# Side-chain changes in a minibinder against thioredoxin

The target is thioredoxin from Eubacteriales.

Target sequence: MSERIIHATVANFDELVKKDGLCLVDFWANWCGPCKMLAPVIEQYVGENKDITVLKVDVDEEEALARRFGIMSIPTLILFKDGSEVAKDVGYKNLQQLNMFVENNK

Starting binder sequence: PKYEKLLKKFLEKYKDEEDEKFFQKELEKLVKKILKEEGFSEKQQEEFLYHLREFIRALFPFIGFDFFLKSFKFMMKRIRQ

Modelled complex:
């Protein structure tokens, strides 16, 4: 896993998401097959896009974060720009769709 | 619980369905009945159905039963909170 893909917790989330630039938050769980399919797509995306950090949030371990962001189903992606939420979307994305999600909302 | 068997039978019945809106309408009928029996208010039922539609739009037609059931339970828990 790329060093720009970080497992976030309740304790460190605010610090991590408030960095300047783009931060993509991936809400997932071990029981989520589509989340597992999304993981390699995110790895490839980060390898091709050096200006983004990804935070992975396990909704079973970090229930307070899932509740805070109103996560009702997974995977859910939330895009932050300069510490502010700018987009949120539910479901699997292939690489092209992930590129579009970030480009359309940055 | 009784609803797990109902959901499994639904997904088996419609495993080859290609019409997303038809699939969605049939699933909503079943889910509304389940939520009523599980003690959800009408407002909670409508909130659940809103998110269920988003879930179907995002994942249809590739919805496995184990993932669907756990997503359903996750959504129920979140609505109850």
């Amino acid at each position: 896993m790329s060093e720009r893909i970080i497992h976030a917790t309740v304790a460190n989330f605010d610090e991590l998401v408030k960095k300047d630039g783009l931060c993509l938050v991936d809400f997932w769980a071990n029981w989520c097959g589509p989340c597992k399919m999304l993981a390699p797509v995110i790895e490839q995306y980060v390898g091709e896009n050096k200006d983004i950090t990804v935070l992975k949030v396990d909704v079973d371990e970090e229930e307070a974060l899932a509740r805070r962001f109103g996560i009702m189903s997974i995977p859910t992606l939330i895009l932050f720009k300069d510490g502010s939420e700018v987009a949120k979307d539910v479901g699997y994305k292939n690489l092209q769709q992930l590129n579009m999600f970030v480009e359309n909302n940055k | 619980p009784k609803y797990e068997k109902l959901l499994k039978k639904f997904l088996e019945k419609y495993k080859d369905e290609e019409d997303e809106k038809f699939f969605q309408k049939e699933l909503e009928k079943l889910v509304k009945k389940i939520l009523k029996e599980e003690g959800f208010s009408e407002k909670q039922q409508e909130e659940f159905l809103y998110h269920l539609r988003e879930f179907i739009r995002a994942l249809f037609p590739f919805i496995g039963f184990d993932f669907f059931l756990k997503s359903f339970k996750f959504m129920m828990k979140r609505i109850r909170q």

Nothing here is measured experimentally: the structures and the effects on binding are all computational predictions.

## The surfaces around target Trp31 and Met72

The first variant, F67I in binder helix 4, is predicted to destabilize the complex severely relative to the starting design. Binder Phe67 lies against target Trp31, Cys32 and Pro34, whereas with isoleucine the binder cannot be placed reliably, so its new contacts are unknown. A broad aromatic ring probably covers this surface in a way that a shorter, branched side chain cannot. Phe67 stays.

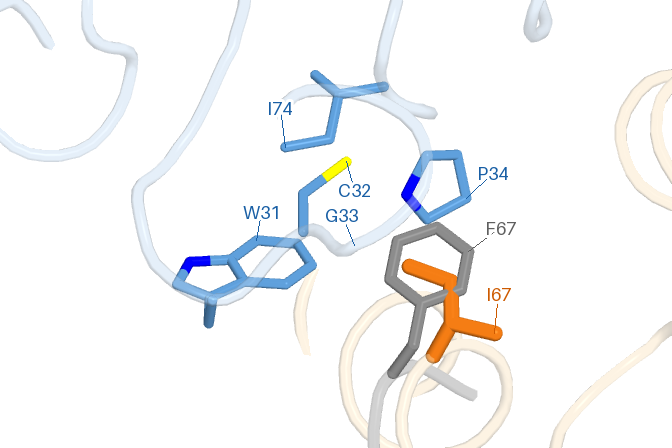
F67I near target Trp31, Cys32 and Pro34, with the old side chain in gray, the new one in orange and target residues in blue. These views use one predicted model apiece and draw its polar contacts as dashes; the description keeps to bonds found in a majority of the models.

With H51L, in binder helix 3, the modelled interaction gets much weaker. Leucine touches target Met72 just as histidine does, but binder Glu54 and Ala58 leave target Val90, binder Ile79 leaves Met72, and binder Arg78 comes close to the similarly charged target Arg67. These scattered changes suggest that the binder sits differently without the flat, polar histidine ring, and the substitution is dropped.

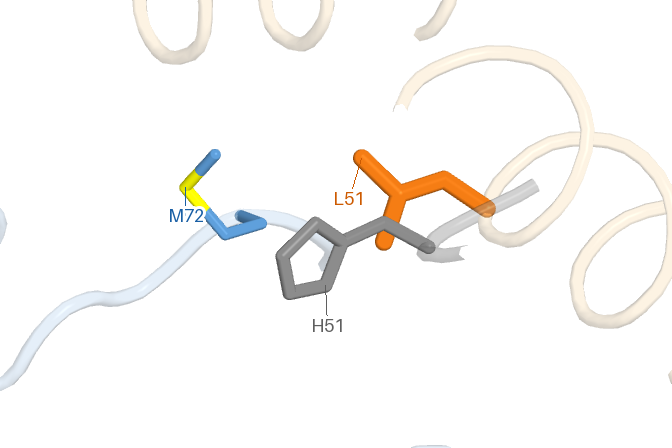
H51L beside target Met72.

F74I, in binder helix 4, is predicted to diminish binding greatly. Phenylalanine here spans target Trp31, Val59, Ile71, Met72 and Ser73, while isoleucine reaches only Trp31. A new contact between binder Met75 and target Met72 does not compensate. The ring seems to tie the Trp31 surface to the loop carrying Met72, and it is retained.

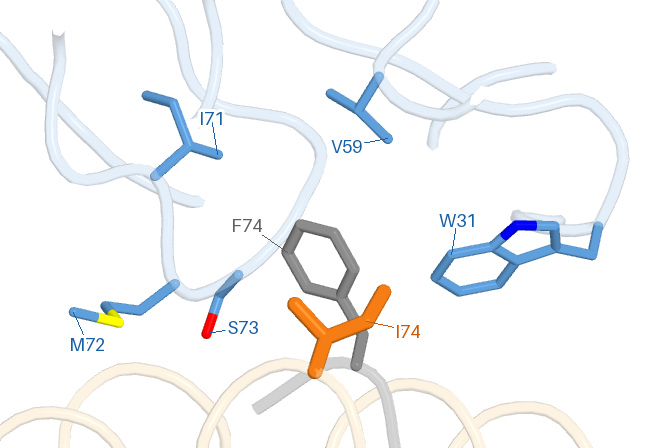
F74I among target Trp31, Val59, Ile71, Met72 and Ser73.

## The target helix at Arg67 and its neighboring loop

Q81R, at the binder's C-terminus, is predicted to be harmless, though without benefit. Glutamine only grazes target Arg67. Arginine makes fuller contact, but both it and binder Arg78 now hold positive charge near that positive residue. Added contact and repulsion may cancel, and the starting design remains the best design so far.

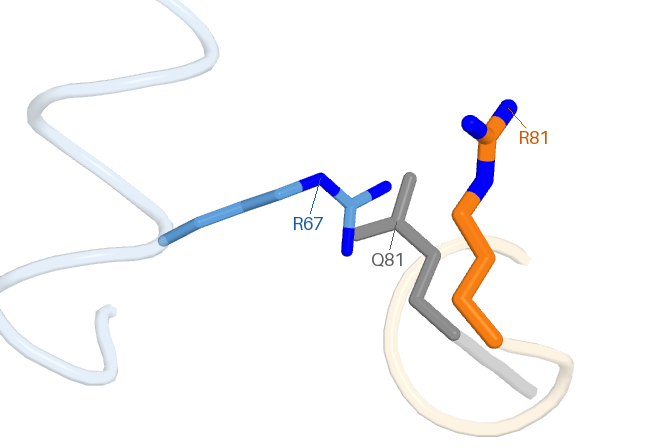
Q81R next to target Arg67.

The helix 4 substitution M75V is predicted to be very harmful. Binder Met75 brushes target Met72 and Ser73, and valine actually sits more firmly against Met72. However, binder Phe74 loses target Ser73, and binder Glu54 and Ala58 lose target Val90. Valine branches close to the backbone and suits helices less well than methionine, which may disturb the surrounding fit. Met75 stays.

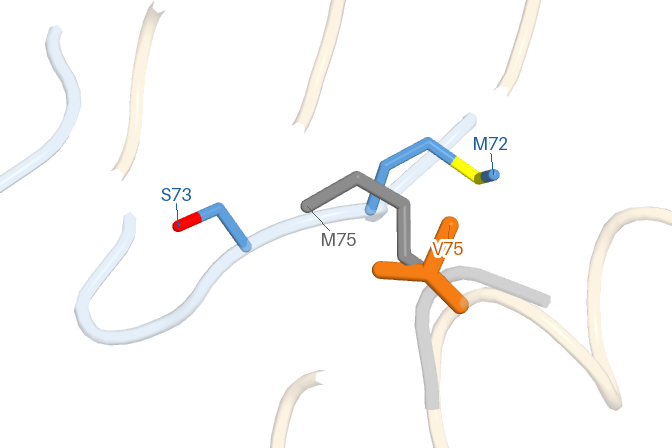
M75V with target Met72 and Ser73.

R78M, further along binder helix 4, is predicted to stabilize the complex. Methionine keeps arginine's contacts with target Ala66, Arg67 and Met72 but gives up its hydrogen bond to the Ala66 backbone. Meanwhile, binder Lys77 gains a backbone hydrogen bond with Arg67. A plausible reading is that methionine fills the same space without bringing positive charge toward a target arginine. This variant becomes the best design so far, and R78M is carried forward.

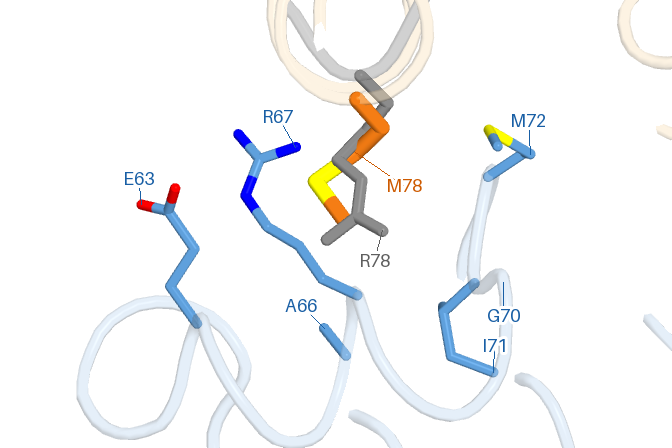
R78M with target Glu63, Ala66, Arg67 and Met72.

Adding F74Y leaves the modelled interaction about as strong as before. Tyrosine preserves the ring's contacts with target Trp31, Val59 and Met72 and hydrogen-bonds to the backbone of target Ile71. Against that, it no longer rests on Ser73, binder Leu59 loses target Pro34, and binder Lys77 loses its salt bridge to target Glu63. Together with F74I, this suggests that the aromatic ring matters more than an added hydrogen bond. Phe74 is kept.

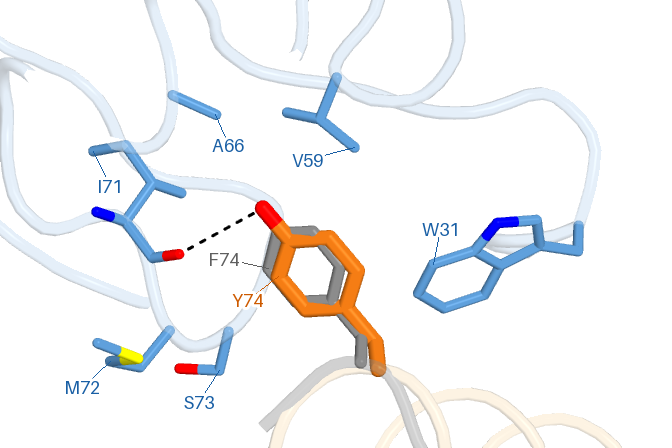
F74Y surrounded by target Trp31, Val59, Ile71, Met72 and Ser73.

## Around target Pro34, Val90 and the Met72 loop

L59K, in binder helix 3, is predicted to diminish binding. Leucine rests against target Pro34, which lysine hardly reaches. Binder Ala58 also parts from target Val90, and binder Phe74 from target Ser73. The nonpolar proline ring is probably a poor partner for a charged side chain, and the variant is set aside.

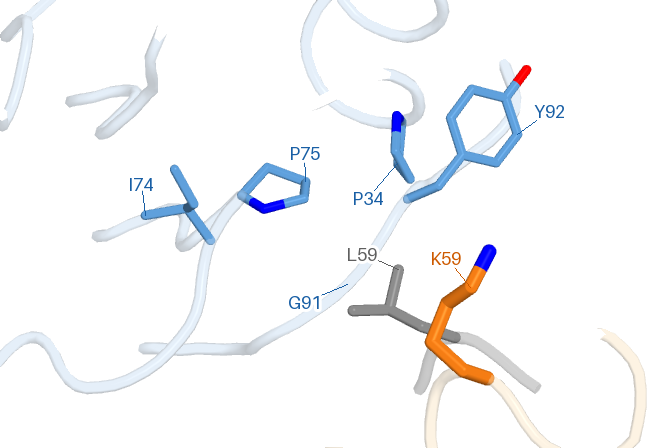
L59K near target Pro34, Pro75, Gly91 and Tyr92.

I79V, in binder helix 4, is predicted to have little effect either way. The smaller valine reduces isoleucine's contact with target Met72 to a light touch. Close contact here therefore seems dispensable, at least while the side chain remains nonpolar. The best design so far keeps Ile79.

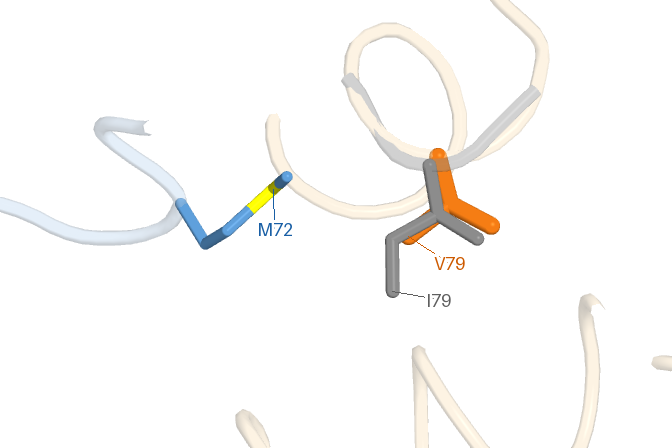
I79V beside target Met72.

With E54L, in binder helix 3, predicted binding is essentially unchanged. Glutamate leans on target Val90, whereas leucine only skims it, and binder Leu59 loses target Pro34. Placing a hydrophobic residue opposite another does not guarantee a closer fit. Glu54 stays.

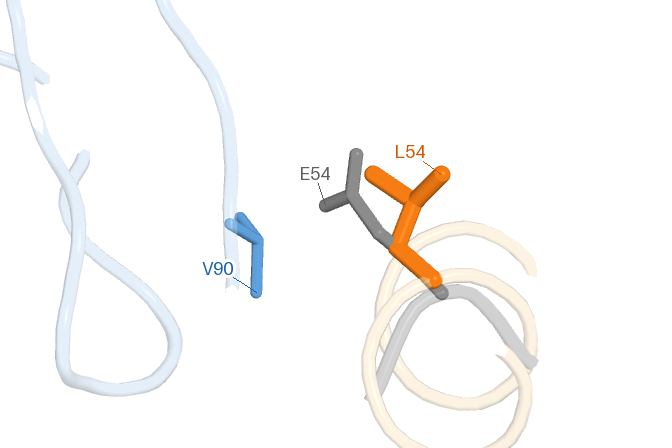
E54L opposite target Val90.

S71D, in binder helix 4, is predicted to destabilize the complex. Serine has only a glancing contact with target Trp31. Aspartate lies against target Ser73 and hydrogen-bonds both to it and to the backbone of target Ile74. Yet binder Glu54 and Ala58 lose target Val90, and binder Leu59 loses target Pro34. The new bonds may not repay the loosening of helix 3 and the cost of drawing a charge out of water, and the substitution is not kept.

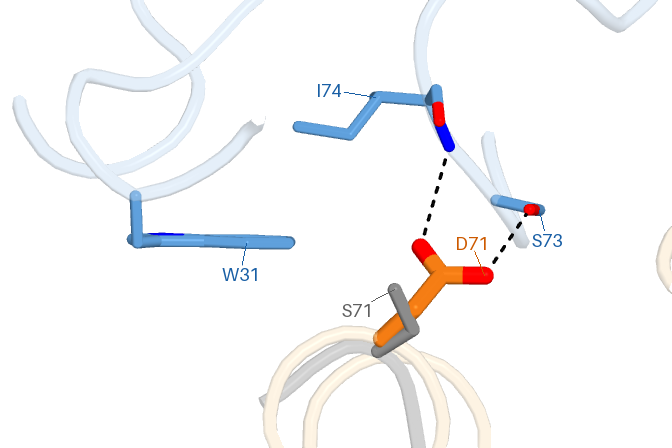
S71D with target Trp31, Ser73 and Ile74.

The modelled interaction becomes far weaker with I79R. Arginine touches target Met72 as isoleucine does, so the contacts do not explain the result. Since valine is tolerated here, the trouble may lie in a long, charged side chain occupying a nonpolar setting. Binder Ile79 is retained.

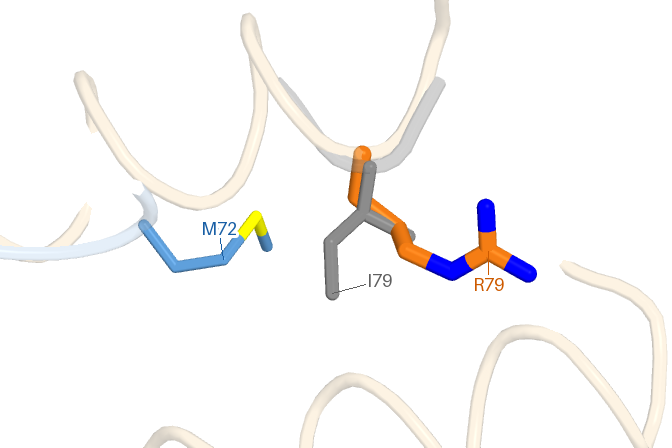
I79R next to target Met72.

## Contacts with target Arg67 and Trp31

Q81Y is predicted to be neither helpful nor harmful. In the best design so far, binder Gln81 already lies against target Arg67, and tyrosine does the same. With arginine also making little difference earlier, this terminal position appears permissive. Gln81 stays.

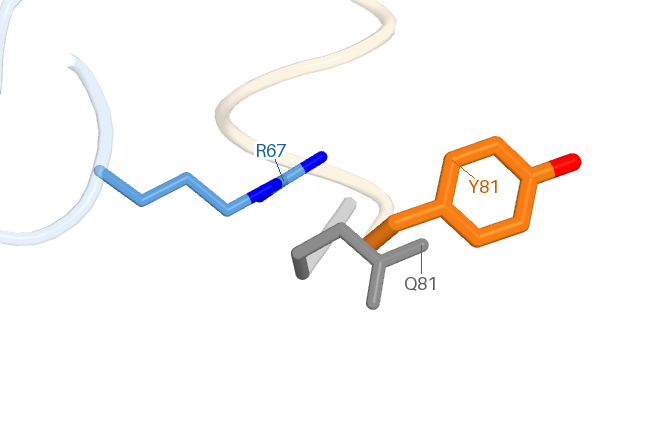
Q81Y beside target Arg67.

K70R, in binder helix 4, leaves the predicted stability of the complex about the same. Lysine and arginine both lie along target Trp31, and one long, positive side chain apparently serves as well as the other. The substitution is not carried forward.

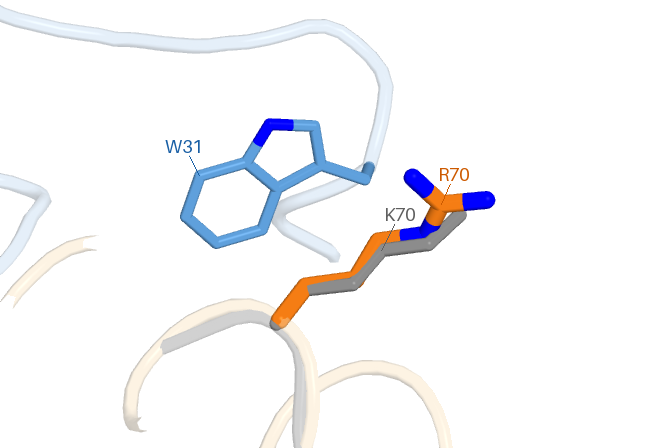
K70R alongside target Trp31.

F67V is predicted to diminish binding sharply. Valine keeps phenylalanine's contact with target Pro34 but misses Trp31 and Cys32, and binder Glu54 and Ala58 come away from target Val90. As with F67I, a small branched side chain seems unable to replace the reach and flat face of the ring. Binder Phe67 is kept.

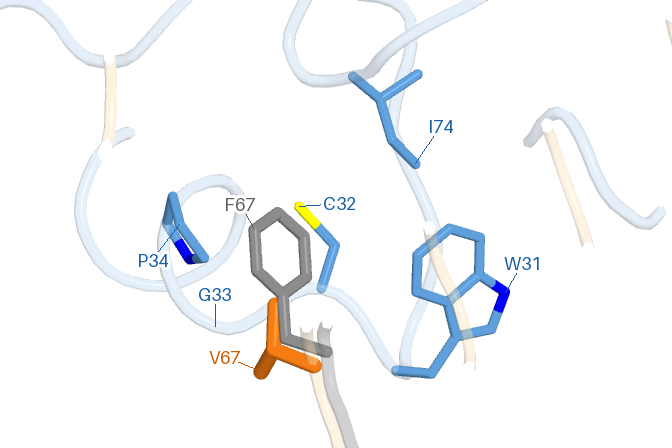
F67V near target Trp31, Cys32 and Pro34.

K70H is predicted to boost binding. Histidine, like lysine, touches target Trp31, while elsewhere binder Phe62 gains contact with target Tyr92 and binder Phe74 loses target Ser73. The compact ring may fit the tryptophan better than lysine or arginine does, or the gain may come through the adjustment at Phe62; the contacts cannot separate these explanations. K70H is carried forward.

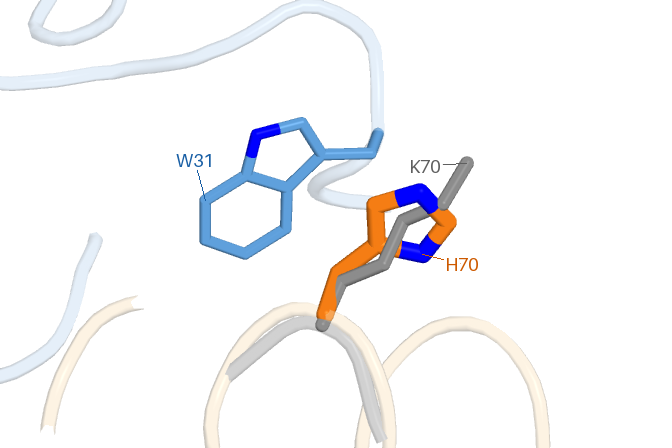
K70H alongside target Trp31.

## The interface as a whole

The best design overall is R78M+K70H, and its modelled interaction is much stronger than that of the starting design, with a confidently predicted interface.

Final binder sequence: PKYEKLLKKFLEKYKDEEDEKFFQKELEKLVKKILKEEGFSEKQQEEFLYHLREFIRALFPFIGFDFFLHSFKFMMKMIRQ

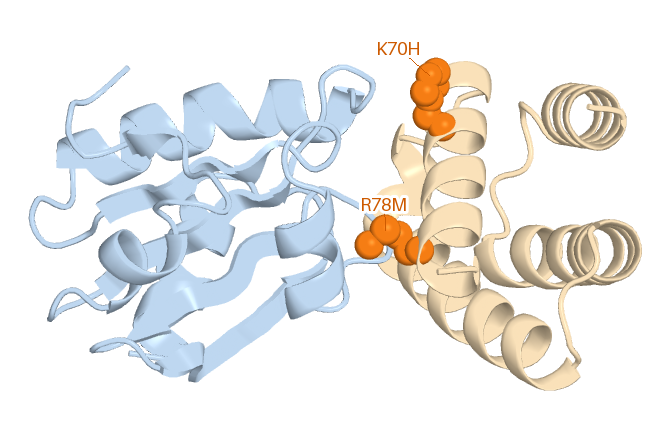
The whole final complex, with the target in pale blue, the binder in pale orange and the side chains of R78M+K70H as orange spheres.

The predictions favor a binder built around aromatic rings on helix 4. Binder Phe67 covers target Trp31, Cys32 and Pro34, and binder Phe74 links target Trp31 to Val59, Ile71 and Met72, with tyrosine an acceptable alternative at position 74. At binder position 70, histidine is preferred to a long, positive side chain against Trp31. At position 78, neutral methionine is preferred to arginine against target Ala66, Arg67 and Met72, while neighboring binder Lys77 pairs its charge with target Glu63.

Around this core, the predictions favor keeping binder His51 and Met75, a nonpolar residue at position 79 beside target Met72, and leucine at position 59 against target Pro34. Helix 3 also sets binder Glu54 and Ala58 against target Val90, binder Phe55 against target Ser73, and binder Phe62 against target Pro34, Met37 and Tyr92. Of these, only position 54 is varied, and like position 81 it tolerates change.

The changes to avoid, according to the predictions, are short branched side chains at binder positions 67, 74 and 75, leucine at 51, positive charge at 59 or 79, and aspartate at 71. A new local contact or hydrogen bond is best judged together with what happens across the rest of the interface.